Designing a nanobody against an Oscillospiraceae PPC domain

The chemical problem at this site was its mixed character. The target, a PPC domain-containing protein from Oscillospiraceae, presented tyrosine and histidine rings on its strands, a helix bearing acidic side chains, and a lysine-bearing turn. A nanobody had to cover the nonpolar surfaces while accommodating the charges and hydrogen-bonding groups among them.

Target sequence: MYYRRNGDIISVRLSIGEDIVTSLLELGEKENIGFAQVNGIGAVSRATVGFYNLEKGEYMPKTFDEPMEIVSLLGNMTRKDGKPYLHLHASFSGEDCNVVGGHLTEAIIGVTAEIFVNIIDGEMNRRVHPVTGINIFEI

Starting nanobody: QVQLQESGGGLVQAGGSLRLSCAASGSNVGISLRTWYRQAPGKQREWVATMSASGHTLYASSVEGRFTLSRDNAKNTVYLQMNSLKPEDTAVYYCNLDIFDIDYWGQGTQVTVSS

Backbone model:
Amino acid sequence: MYYRRNGDIISVRLSIGEDIVTSLLELGEKENIGFAQVNGIGAVSRATVGFYNLEKGEYMPKTFDEPMEIVSLLGNMTRKDGKPYLHLHASFSGEDCNVVGGHLTEAIIGVTAEIFVNIIDGEMNRRVHPVTGINIFEI
Amino acid sequence: QVQLQESGGGLVQAGGSLRLSCAASGSNVGISLRTWYRQAPGKQREWVATMSASGHTLYASSVEGRFTLSRDNAKNTVYLQMNSLKPEDTAVYYCNLDIFDIDYWGQGTQVTVSS
């Protein structure tokens, strides 16, 4: 992972075989990021996205083990229990340009990824939603 | 129903080693980040190490080079090998899974490092 900071924006380039999720967790720890907005594009060789079925109370993931374009990567970085905490959604397209997407669990870089981490002043923490159990913004 | 079972804690002298295990069962346990945290008496819980489904590992700076994650996919078990243990490593060690921003915790296993 290569990165540089210009003011409050960190530009990130990921290389083949790196995972978006673990790479951004590492960045958040190294740079002591308390709150940030994340966006990016690139290409993967493998990704896992999914849907939370509220009626069943379960996450329904799907893994795509094929080359795809990262059409969008959106999310945020916060803190939980002294650890960087990521909430990312992404969309991907294959050869036919059909789009799949959802909550991002894993994304392994197949060519490159170009990501901006836009640092927001201060720290955002997570709290547990009393009904769903989901780690939400502590506002 | 997601369940986590930690084991391998105990009393060890400084400079010694222990291996913790975290066995997981239930839906989506194989695709989620498996994280070790620890909490000493009167301290906040702190991150120790994280392993991804594809085997990428991250370590807190306080344990990097001394602690190593490994896994047995057939058993859905992640191991934390703790070498060169110090008295400051004394804590309850917790296994965690984060599945769609919902945390699942084990009961914790006590590690005590005597000087």

All structures were predicted, and every verdict on binding was computed from their interfaces, with nothing measured. Residues are numbered sequentially along each chain, not by an antibody scheme. Each step edited the template, meaning the best binder so far, and was compared with it.

Step 1. D101R, in CDR3, was predicted to improve binding. The binder's aspartate had hydrogen-bonded to target Tyr85 and His87, while its backbone paired with target Asn135. Arginine gave up the Tyr85 hydrogen bond, kept the others, reached target His103 and Ile134, and added a bond to the Asn135 backbone. That longer reach apparently outweighed the like charge of target Arg126 nearby. The edit entered the template.

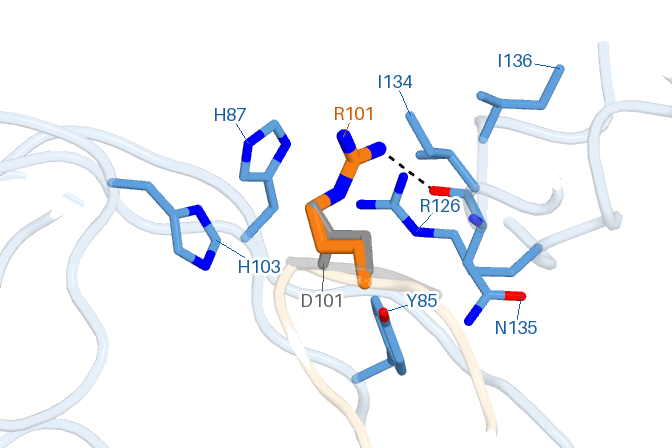
D101R near target Tyr85, His87, His103 and Asn135, with the old side chain gray, the new one orange and target residues blue. Here and below, any dashes link polar atoms that lie close in one sampled model; the discussion ignores those that don't recur across predictions.

Step 2. With N28R in CDR1, the design was far less likely to bind, by the model. Both side chains hydrogen-bonded to the backbone of target Tyr59 and lay against target Pro61. Binder Ile31 lost touch with target Thr105, but the contacts did little to explain so large a drop. Asn28 stayed.

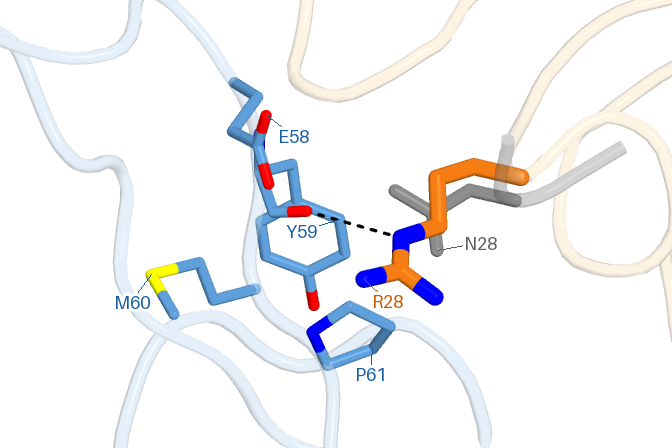
N28R beside target Tyr59 and Pro61.

Step 3. L58N, in CDR2, was expected to give a much weaker binder. Leucine had rested against Thr22, Leu25 and Glu26 on the target's helix, whereas asparagine made no lasting contact. This patch seemed to need a nonpolar side chain, which can cover the carbon-rich parts of even polar neighbors. The edit was dropped.

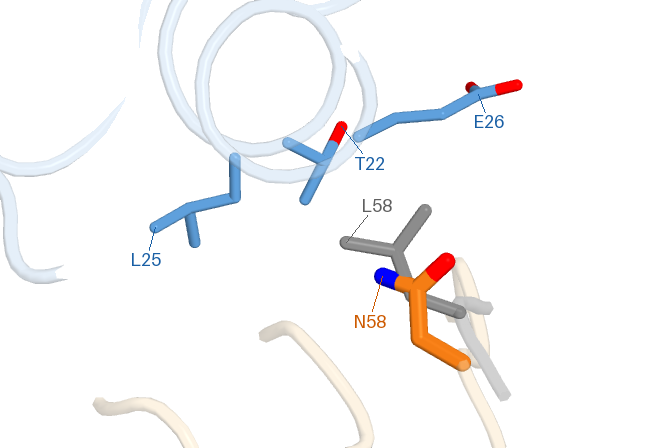
L58N at target Thr22, Leu25 and Glu26.

Step 4. S54V, also in CDR2, was predicted to impair binding. Serine had hydrogen-bonded to target Glu106 through both side chain and backbone, while valine merely leaned on it. Binder His56 and Leu58 also lost contacts around the start of the target's helix. Gains at binder Leu33 and Trp47 did not compensate, suggesting that a small hydroxyl suited this acidic neighborhood better. Ser54 remained.

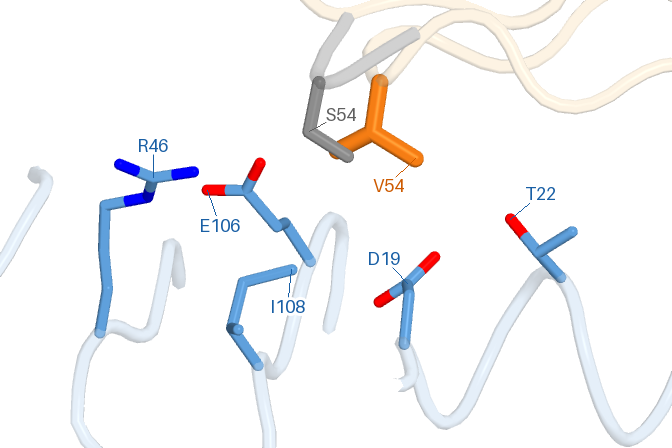
S54V near target Asp19, Thr22 and Glu106.

Step 5. Together, I31V in CDR1 and F100K in CDR3 made binding far less likely, by the model. Valine kept target Pro61 but lost Thr105. Lysine stayed among target Tyr52, Tyr59 and His103 but no longer met Ile134. Placing a flexible, charged chain among those rings was a plausible cost, though this pair could not apportion blame. Neither edit was kept.

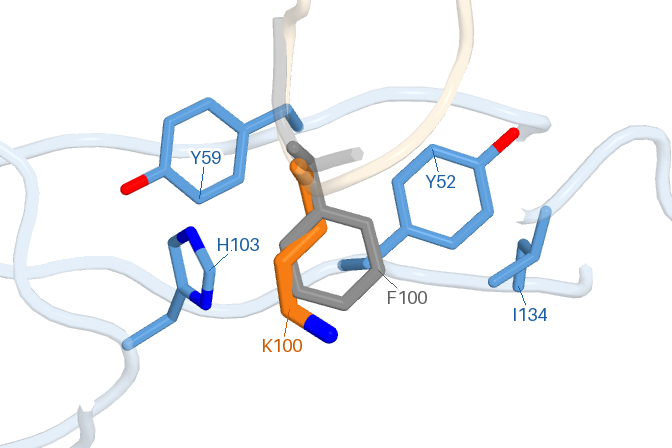
F100K among target Tyr52, Tyr59, His103 and Ile134.

Step 6. The pair I31H and S54Y was expected to produce a much weaker binder. Histidine held on to target Pro61 but not Thr105. Tyrosine replaced serine's hydrogen bonds with simple contact against target Arg46 and Glu106, and binder His56 lost its bond to the backbone of target Gly17. Either ring may have been too bulky for its place. The template was unchanged.

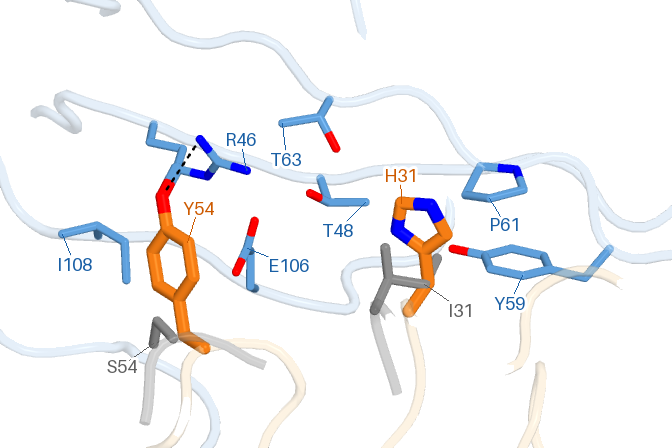
S54Y and I31H, with target Arg46, Tyr59, Pro61 and Glu106.

Step 7. L58K with the CDR3 edit D103T was predicted to impair binding. Lysine formed salt bridges with target Glu18 and Glu26 but left Leu25. Threonine kept the hydrogen bond to target Asn135 while forfeiting aspartate's salt bridge to target Lys80. The binder's CDR1 also lost contact with target Pro61 and Thr105. The new charge pairs, perhaps worth little on an exposed surface, did not offset these losses, and both edits were discarded.

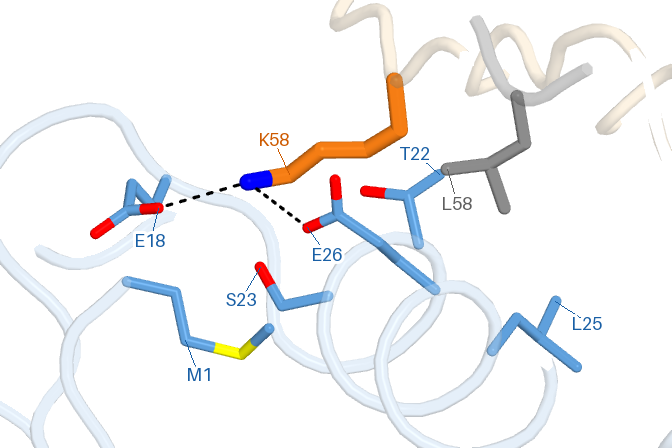
L58K near target Glu18, Thr22, Leu25 and Glu26.

Step 8. H56G in CDR2, combined with F100Y, was expected to give a stronger binder. Glycine surrendered histidine's contacts with target Gly17 and Asp19 and only grazed Thr22. CDR2 found other partners: binder Ser54 exchanged target Glu106 for a hydrogen bond to Asp19, binder Ser52 bonded to target Thr22, and binder Thr50 met target Lys83. Tyr100 kept the target's Tyr52, Tyr59 and His103 but lost Ile134. Removing the histidine may have let the loop settle against the helix, although neither edit was tested alone. Both were carried forward.

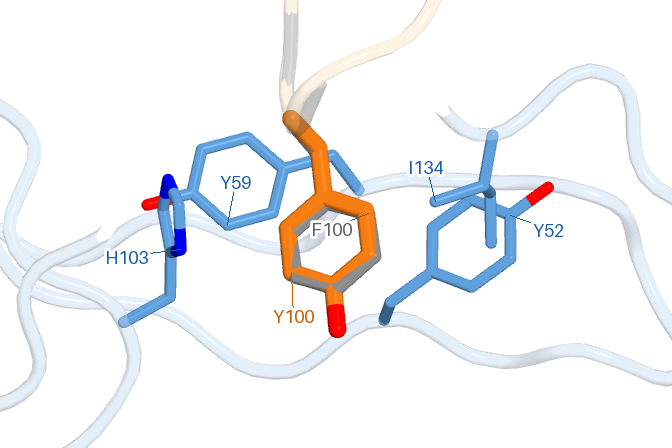
F100Y with target Tyr52, Tyr59, His103 and Ile134.

Step 9. S52N in CDR2 together with Y100H left the design far less likely to bind, by the model. Asparagine preserved the hydrogen bond to target Thr22 and added one to Asp19, and histidine touched the same target rings as tyrosine. The contacts therefore did not explain the result. Crowding in CDR2 or a smaller, more polar ring in CDR3 were possible causes. Neither edit was adopted.

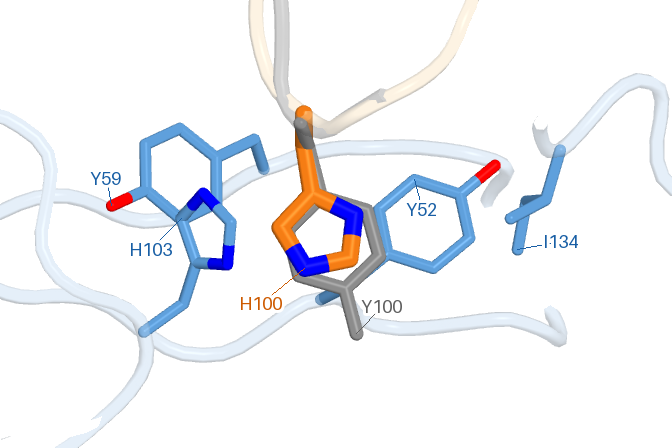
Y100H beside target Tyr52, Tyr59 and His103.

Step 10. I31V alone was predicted to leave binding about the same. In this template, isoleucine touched target Tyr59, Pro61 and Thr105, and valine lost only Thr105. That contact seemed dispensable, which pointed to F100K as the main cost in step 5, albeit on an earlier template. Ile31 stayed.

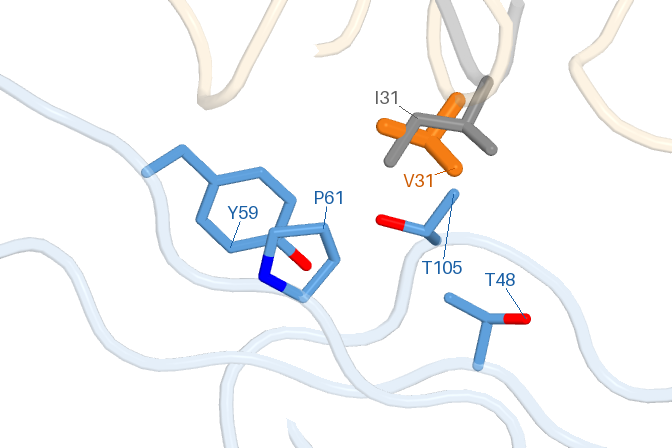
I31V near target Tyr59, Pro61 and Thr105.

Step 11. With L33I in CDR1 and I99L in CDR3, the design was expected to be neither a stronger nor a weaker binder. Position 33 lost its faint contact with target Leu25 and Lys83, while binder Thr35 picked up Lys83. Leu99 lay against target Tyr59 just as isoleucine had. These swaps between isomers appeared tolerable, but were not carried forward.

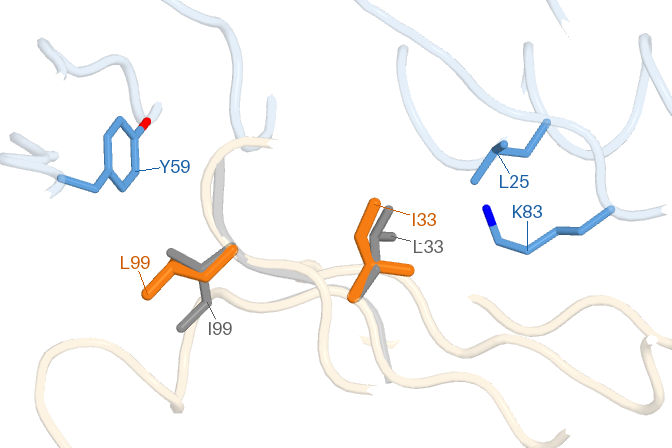
I99L and L33I, with target Leu25, Tyr59 and Lys83.

Step 12. Y100L was predicted to impair binding. Leucine reached the same target residues, Tyr52, Tyr59 and His103, while binder Ile31 lost target Thr105 and binder Ser54 met target Glu106. Since this edit stood alone, it was the clearest hint that nonpolar character was insufficient here, and that a broad, flat ring fitted the target's rings better. Tyr100 was retained.

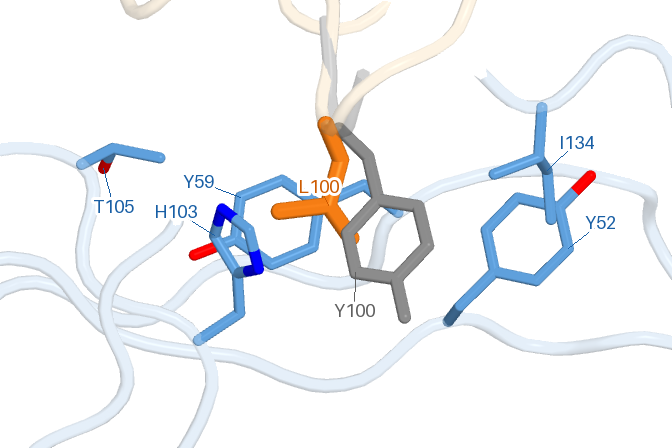
Y100L among target Tyr52, Tyr59 and His103.

Step 13. S54D with the CDR3 edit I102D was expected to yield a much weaker binder. Asp54 still hydrogen-bonded to target Thr22, but put a negative charge next to target Asp19, formerly serine's partner. Asp102 gained a salt bridge to target Lys80 and abandoned isoleucine's contacts with target Tyr52 and Ile134. Binder Asp98 and Arg101 also lost their hold on target Tyr85. Repulsion and lost nonpolar contact could each have contributed, and both edits were dropped.

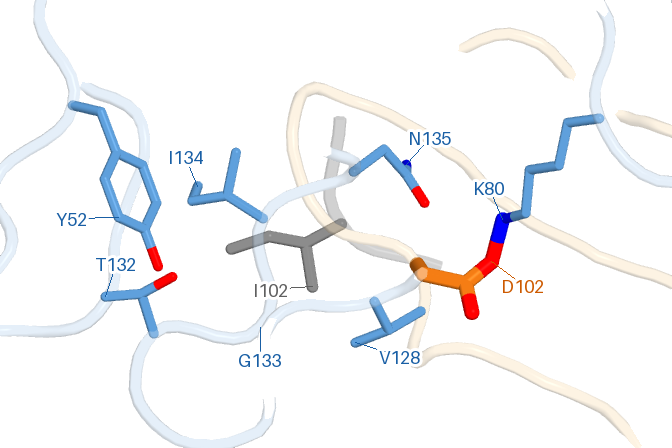
I102D near target Tyr52, Lys80 and Ile134.

Step 14. The CDR1 edits I31T and T35S left the design about as likely to bind, by the model. Threonine retained only target Pro61, losing Tyr59 and Thr105, while position 35 skimmed target Lys83 before and after. Binder Leu58 gained target Pro84. A small, branched side chain seemed sufficient at position 31, even a polar one. The template stood.

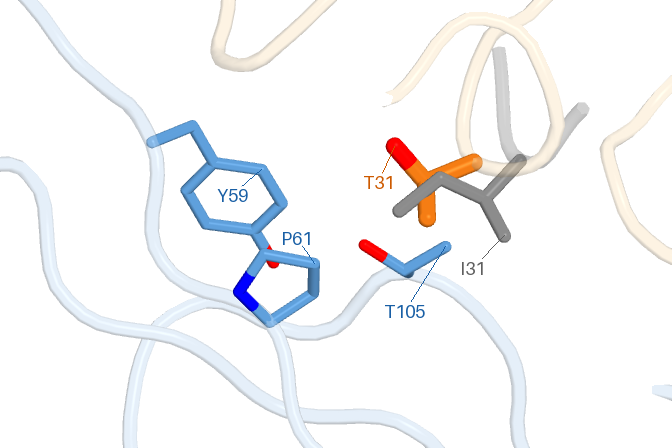
I31T beside target Tyr59, Pro61 and Thr105.

Step 15. I31V paired with L58V was predicted to improve binding. Val31 touched target Tyr59, Pro61 and Thr105, and Val58 touched target Leu25 and Glu26, just as their predecessors had. Binder Tyr100 gained target Ile134. Because I31V alone had made little difference on this template, the benefit probably came from L58V or its interplay with Val31. A shorter nonpolar side chain may have fitted the helix more snugly, though the contacts did not show it. Both edits joined the template.

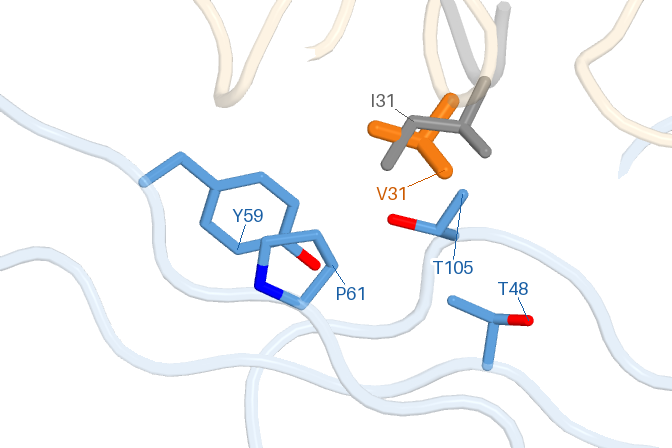
I31V with target Thr48, Tyr59, Pro61 and Thr105.

Step 16. The CDR2 edits S52A and Y59H were predicted to have little effect on binding. Alanine lost the hydrogen bond to target Thr22 and only brushed that stretch of the target, while binder Ser54 gained contact with target Glu106. The binder's position 59 remained at the fringe of target Glu29. Small size may have mattered more at position 52 than the hydroxyl did. Neither edit was kept.

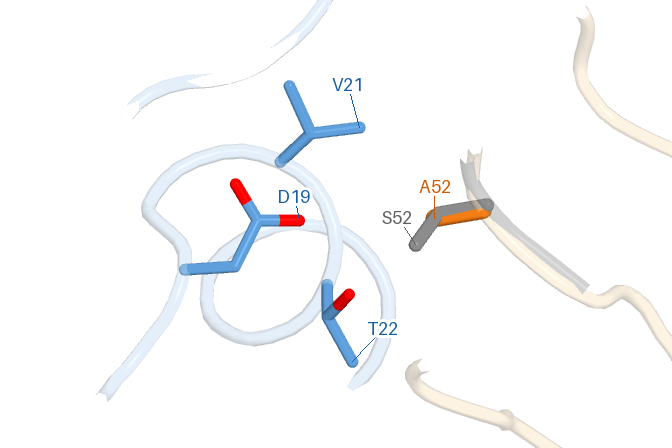
S52A near target Asp19, Val21 and Thr22.

Step 17. G56L with Y100P made the design far less likely to bind, by the model. Leucine pressed against target Asp19 and Thr22, and CDR2 returned toward its earlier arrangement: binder Ser54 bonded to target Glu106 again, while binder Ser52 and Thr50 lost their partners. Proline kept target Tyr59 and His103 and reached Thr105, but lost Tyr52 and Ile134. Added bulk in one loop and a missing aromatic ring in the other were both plausible costs. The edits were rejected.

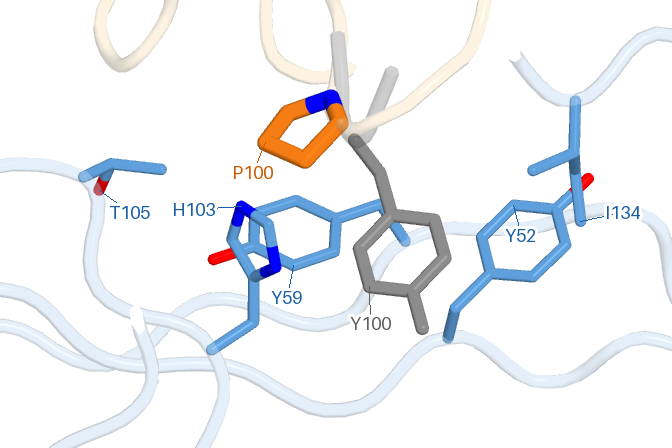
Y100P with target Tyr52, Tyr59, His103, Thr105 and Ile134.

The best design was that of step 15, carrying I31V, H56G, L58V, F100Y and D101R. It was expected to be a much stronger binder than the starting nanobody, and its interface was predicted with confidence.

Final nanobody: QVQLQESGGGLVQAGGSLRLSCAASGSNVGVSLRTWYRQAPGKQREWVATMSASGGTVYASSVEGRFTLSRDNAKNTVYLQMNSLKPEDTAVYYCNLDIYRIDYWGQGTQVTVSS

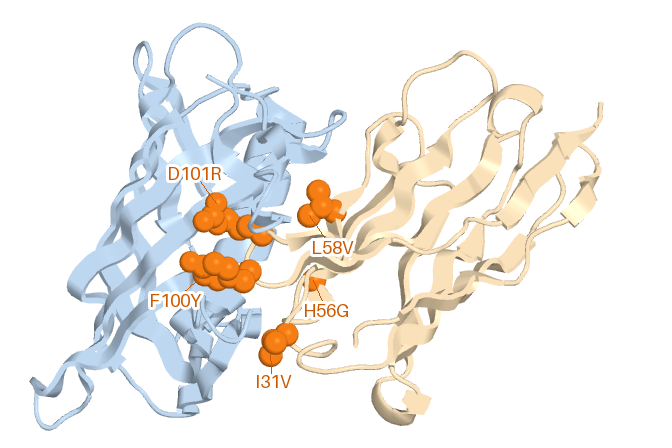
The whole final complex, with the target pale blue, the binder pale orange and side chains that differ from the start as orange spheres.

The predictions favored a CDR3 that covered the target's rings. That meant tyrosine or phenylalanine at binder position 100, among target Tyr52, Tyr59 and His103, and arginine at 101, reaching from target Tyr85 and His87 to Asn135. Binder Ile102 against target Ile134 and binder Asp103 opposite target Lys80 looked worth keeping, although each was changed only in a pair.

Along the target's helix, the predictions favored a compact CDR2: a small residue at 52, serine at 54, glycine at 56, and a short nonpolar side chain at 58 against target Leu25 and Glu26. In CDR1 they favored Asn28 and a modest branched residue at 31, both beside target Pro61. The binder's framework residues Tyr37, Arg45 and Trp47 met the target's turn around Asp81 and were never varied.

By the model, the clearest things to avoid were arginine at binder position 28, asparagine at 58, valine at 54 and leucine at 100. Paired edits also cautioned against bulk at 52, 54 or 56, an acid facing target Asp19, lysine, histidine or proline at 100, and trading nonpolar contact for a salt bridge.